# Side-chain swaps in a nanobody against a bacterial UspA domain

A glutamate on a helix, surrounded by isoleucines and tyrosines, is the most distinctive residue of this site on a bacterial UspA domain-containing protein. The binder was a 123-residue nanobody (VHH). Every structure and outcome here was computed, and none rests on a binding measurement.

Target: MDENKILLPYNFTDMDKKALEFICRTYVNHDDVSVTVFHAYSPVPDIDVSKSSVMEKMSSNLHYLRRQVIDQESRMIEIKQYLLSEGFKDSRVNYLYLPKKKDIAREIIQLARDERYHTIVLSRSGTVTSFFIPSVFNKVVTTLKNVTITIIT

Starting nanobody: QVQLQESGGGLVQAGGSLRLSCTASGRTFSELSMGWFRQAPGKDREFVAAISRSGDSTDNAGSVKGRFTISRDNAKNTVYLQMNSLKPEDTAVYYCAATYGVLLNVPLSYAYWGQGTQVTVSS

Numbering runs sequentially along each chain and follows no antibody scheme. In the starting model, the nanobody's CDR3 lay across the target helix bearing that glutamate, E73, and the neighbouring strand from N94 to L98. In CDR1, R27 and E31 formed salt bridges with target D114 and K101, respectively. Each variant was made from, and compared with, the best design so far.

## 1. V102I

V102I added a carbon to a CDR3 valine that rested against target Y41, V69 and I70, with its backbone hydrogen-bonded to E73. Predicted affinity was lower, and the valine stayed. No reliable binding mode emerged; perhaps the loop, as it stood, could not accommodate the extra bulk.

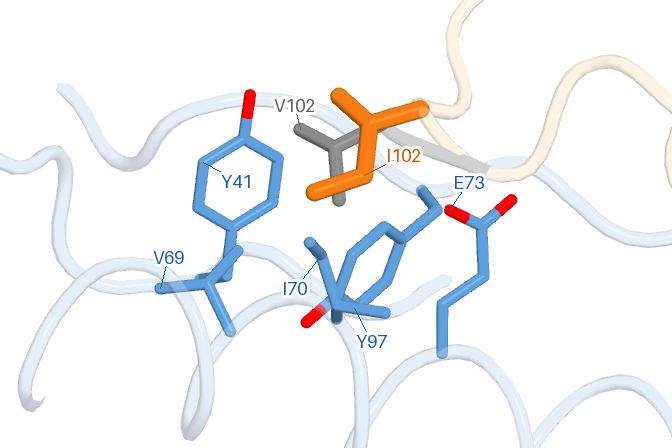
V102I beside target Y41, V69, I70, E73 and Y97, with the old side chain gray, the new one orange and target residues blue. In every panel, a dashed line is a polar contact in that particular model; the discussion ignores those that don't recur across predictions.

## 2. Y100F

CDR3's Y100 lay against L96 and L98 on the target strand, and Y100F removed only its hydroxyl. The predicted effect was strongly negative, with the nanobody's placement left uncertain. The hydroxyl had no identified partner on the target, so the contacts do not explain this.

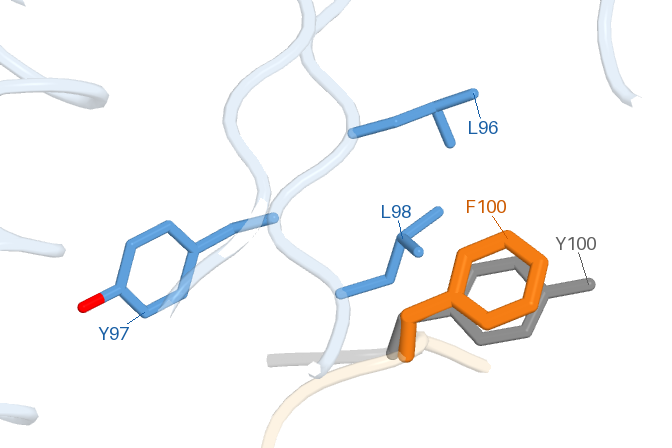
Y100F overlaid on the earlier pose, with target L96, Y97 and L98.

## 3. A111I

A111I enlarged a CDR3 alanine that took part in a backbone hydrogen bond with target N94. Predicted affinity was about the same, and the swap was not kept. Isoleucine nestled against N94 and L96, but E31's salt bridge and the backbone hydrogen bond between binder G101 and target Y97 disappeared. Gains and losses may have cancelled.

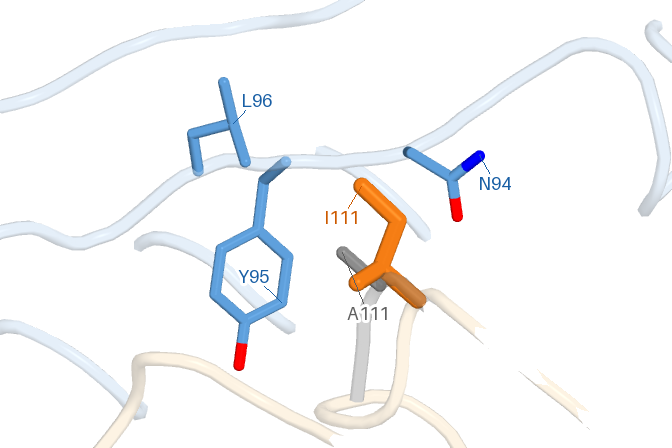
A111I next to target N94, Y95 and L96.

## 4. G101R

CDR3's G101 paired backbone to backbone with target Y97, and G101R gave it a long, positively charged side chain. The modelled interface deteriorated sharply, leaving no dependable pose. Arginine was probably too large for a position so close to the strand.

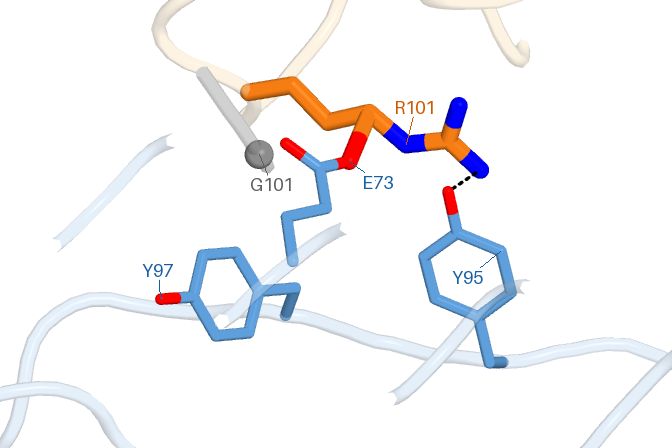
G101R with target E73, Y95 and Y97.

## 5. Y110T

Y110T replaced a CDR3 tyrosine that only grazed target N94 with a small, branched residue. Predicted affinity decreased greatly, and the complex could not be modelled with confidence. So faint a contact cannot account for that, though the ring may have supported the loop's own shape.

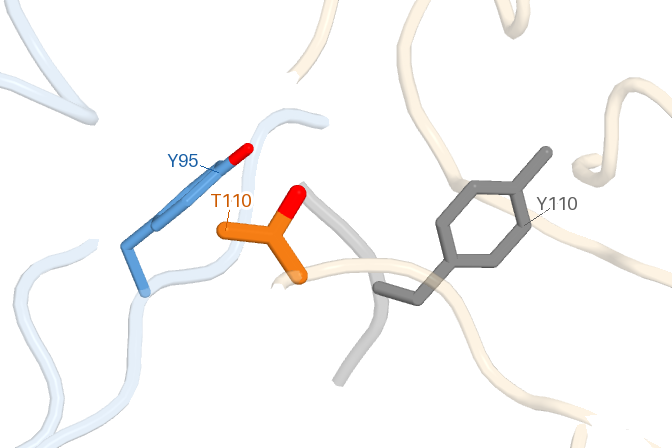
Y110T near target Y95.

## 6. A111L

A111L put leucine in place of the alanine with the backbone hydrogen bond to target N94. The predicted effect was roughly neutral, so alanine remained. Leucine reached N94 and L96, while the hydrogen bonds from binder G101 to target Y97 and from binder Y112 to target E115 were lost. Again, new packing seemed to be offset elsewhere.

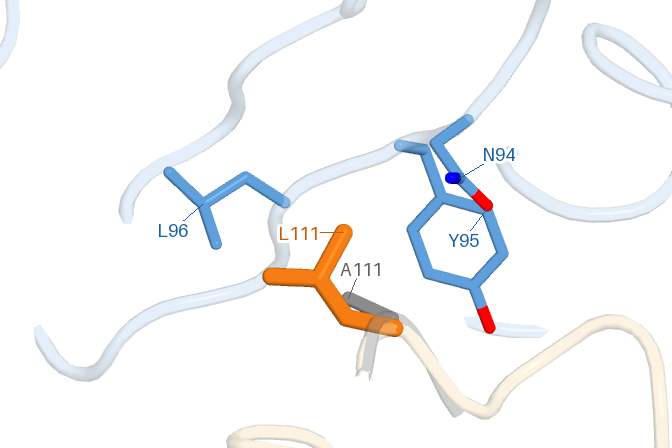
A111L alongside target N94, Y95 and L96.

## 7. Y100I

Y100I exchanged the ring lying on target L96 and L98 for a branched aliphatic group. This was expected to hurt considerably, and no convincing pose was found. Isoleucine generally suits leucine neighbours, so hydrophobicity alone appeared insufficient here.

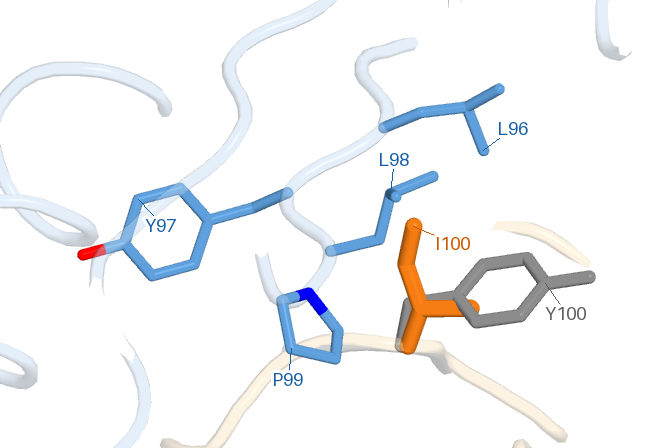
Y100I superimposed on the earlier pose, with target L96, Y97, L98 and P99.

## 8. Y112L

Y112, late in CDR3, touched target L96 and hydrogen-bonded to E115. With Y112L, predicted affinity decreased and the binding mode became uncertain. Leucine has no hydroxyl to offer a carboxylate, which may explain the loss.

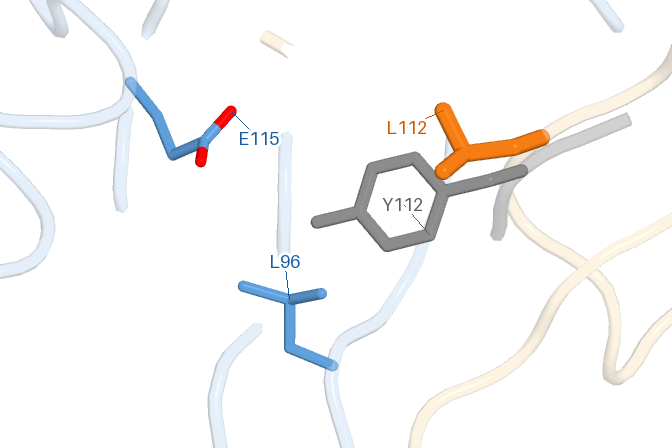
Y112L with target L96 and E115.

## 9. Y100M

Y100M offered target L96 and L98 a flexible methionine instead of the tyrosine they had packed against. Predicted affinity was far lower, without a trustworthy pose. Together with phenylalanine and isoleucine, this suggested that the position needed the whole tyrosine, hydroxyl included.

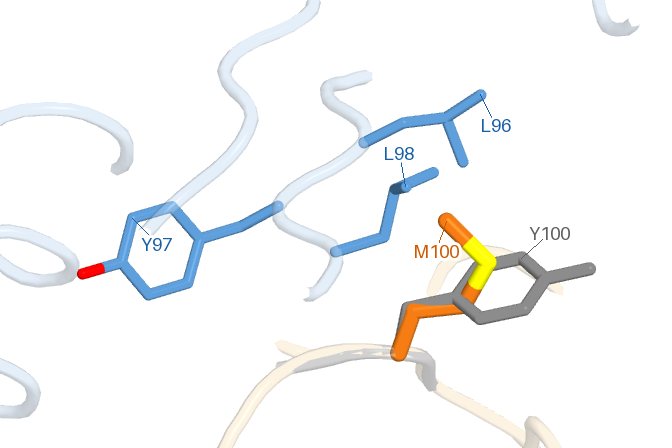
Y100M placed on the earlier pose, beside target L96, Y97 and L98.

## 10. L103F and S109Y

Two CDR3 residues became aromatic together. L103 had leaned on target I70 and E73, with a backbone hydrogen bond to the latter, while S109 had just brushed E73 and Y95. The modelled interface deteriorated badly, and no clear pose remained. The rings may have crowded the helix, but neither swap can be blamed individually.

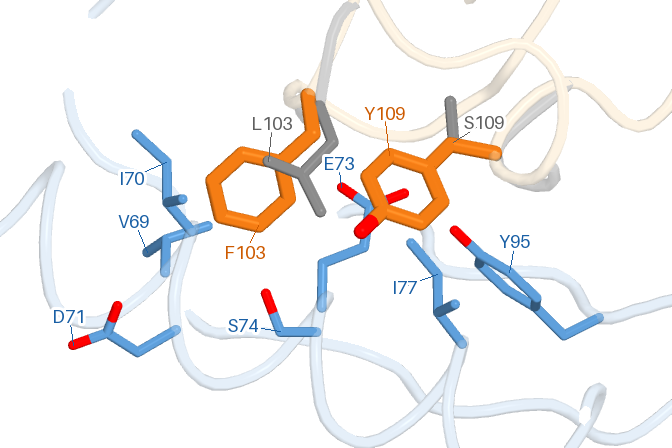
L103F and S109Y overlaid on the earlier pose, with target residues including I70, E73, I77 and Y95.

## 11. G101N and V102I

G101N changed the glycine paired with target Y97, and V102I changed the valine contacting Y41, V69, I70 and E73. Predicted affinity increased, and this variant became the best design so far.

N101 hydrogen-bonded to the backbone of target Y95 and Y97 and lay against Y95. I102 sat against Y41 and Y97, retaining the backbone bond to E73, and binder S109 now packed against Y95. Some contacts went: E31's salt bridge, Y100's contact with target L98, and L103's with target I70.

Since V102I alone had lowered predicted affinity, asparagine made the difference in that background. Its short amide can both donate and accept hydrogen bonds, a likely match for a strand's exposed backbone. Whether isoleucine added anything remained unknown.

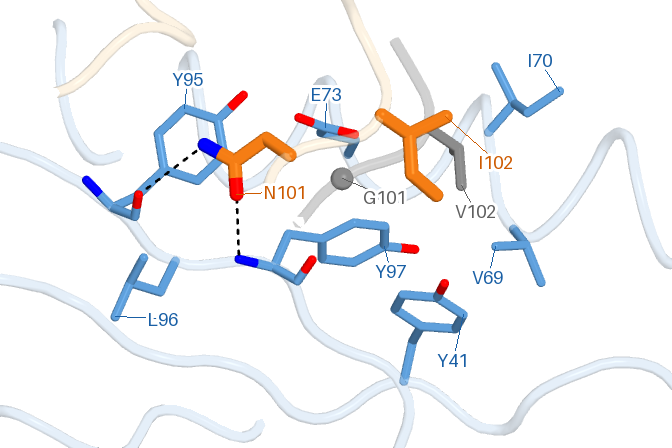
G101N and V102I among target residues including Y41, E73, Y95 and Y97.

## 12. S54N and N101G

S54N altered a CDR2 serine with no persistent target contact, while N101G removed the side chain bonded to the backbone of target Y95 and Y97. The predicted effect was heavily negative, and the pose was no longer well defined. Losing the amide was the likelier cause, although S54N was never tested alone.

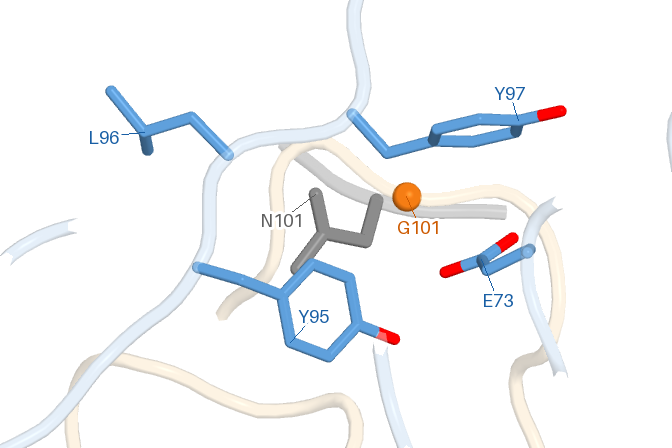
N101G with target E73, Y95, L96 and Y97.

## 13. N101I

N101I replaced the asparagine bonded to target Y95 and Y97 with a hydrophobic residue of similar size. Predicted affinity decreased steeply, and the nanobody could not be placed reliably. Isoleucine's side chain cannot form hydrogen bonds, and its branching may also have fitted poorly.

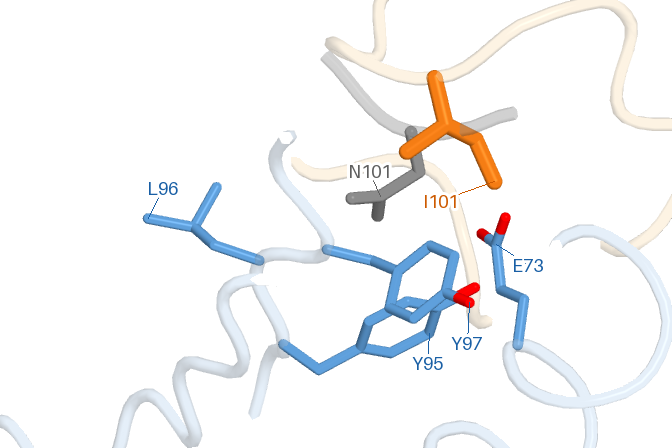
N101I laid over the earlier pose, with target E73, Y95, L96 and Y97.

## 14. N101A

N101A trimmed the same asparagine, which held target Y95 and Y97, to a methyl group. Predicted affinity was much lower, again with no dependable pose. Alanine is unlikely to crowd anything, so this pointed to the missing amide itself.

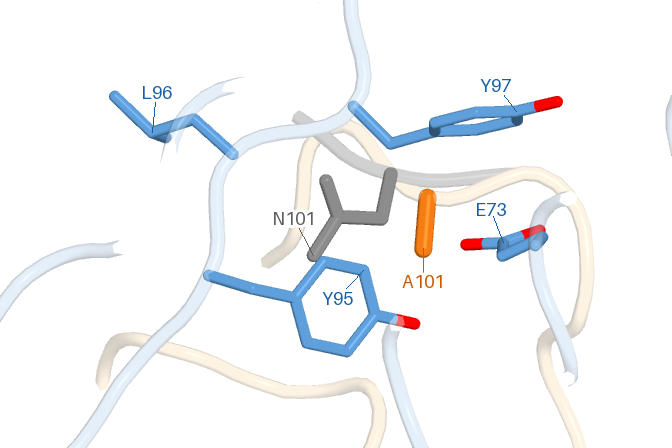
N101A beside target E73, Y95, L96 and Y97.

## 15. L103V

L103 now contacted only target E73, through packing and a backbone hydrogen bond, and L103V shortened it. The modelled interface improved, and the swap was carried forward with N101 and I102. Valine made the same contacts, so these do not explain the gain. A compact, branched side chain may have steadied the loop.

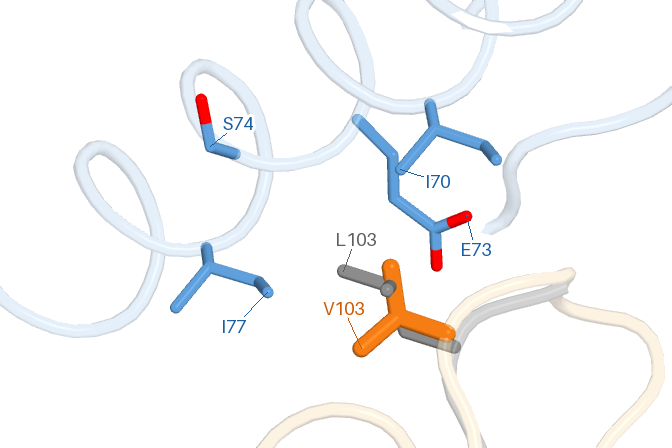
L103V against target I70, E73, S74 and I77.

## 16. I102G and L108F

I102G removed the side chain resting on target Y41 and Y97. L108F enlarged a CDR3 leucine that lay against I77, K80 and Q81 on the helix and had a backbone hydrogen bond with K80. The pair was expected to hurt severely and gave no credible pose. Glycine may have left a gap, or phenylalanine may have been too bulky; their effects could not be separated.

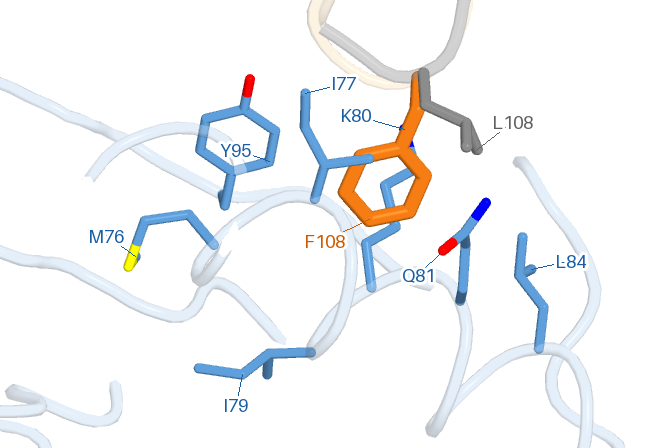
L108F superimposed on the earlier pose, with target residues including I77, K80, Q81, L84 and Y95.

## 17. A111I

A111I was tried again, now alongside N101, I102 and V103, where the alanine made only glancing contact with target N94. Predicted affinity was higher, and the swap was kept. Isoleucine packed against N94 and L96 as in variant 3, but this time without losses elsewhere. Plausibly, N101 held the strand well enough for the added packing to count.

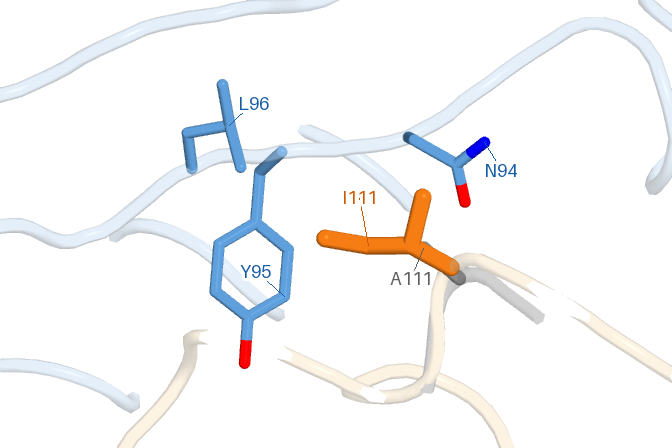
A111I with target N94, Y95 and L96.

## What this target wants from a binder

The best design overall carried G101N, V102I, L103V and A111I. Its predicted affinity was far higher than that of the starting nanobody, and its interface was modelled with confidence.

Final nanobody: QVQLQESGGGLVQAGGSLRLSCTASGRTFSELSMGWFRQAPGKDREFVAAISRSGDSTDNAGSVKGRFTISRDNAKNTVYLQMNSLKPEDTAVYYCAATYNIVLNVPLSYIYWGQGTQVTVSS

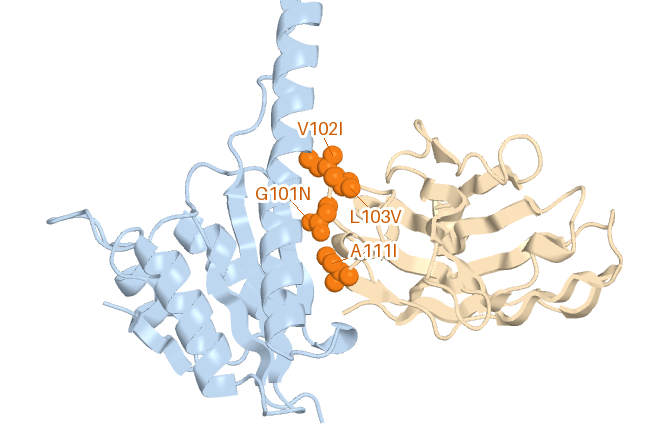
The final complex, with the target pale blue, the nanobody pale orange and side chains changed from the start as orange spheres.

The predictions favored a CDR3 that held both strand and helix. Along the strand, they favored asparagine at binder position 101 for the backbone of target Y95 and Y97, tyrosine at 100 against L96, and isoleucine at 111 over N94 and L96. That last swap helped only in the redesigned loop, so a neutral swap can deserve another try once its neighbours change.

Toward the helix, the favored side chains were aliphatic: isoleucine at 102 against target Y41 and Y97 (provided N101 was present), valine at 103, and the original leucine at 108 against I77, K80 and Q81. Target E73 was met by backbone hydrogen bonds from 102 and 103. Binder Y112 hydrogen-bonded to target E115, and R27, never varied, kept its salt bridge with D114.

The predictions argued against replacing the binder's tyrosines at 100, 110 and 112, even where they made little contact, and against arginine, isoleucine, alanine or glycine at 101. Aromatic residues at 103, 108 and 109 and glycine at 102 also looked unpromising, though each was tried only as part of a pair.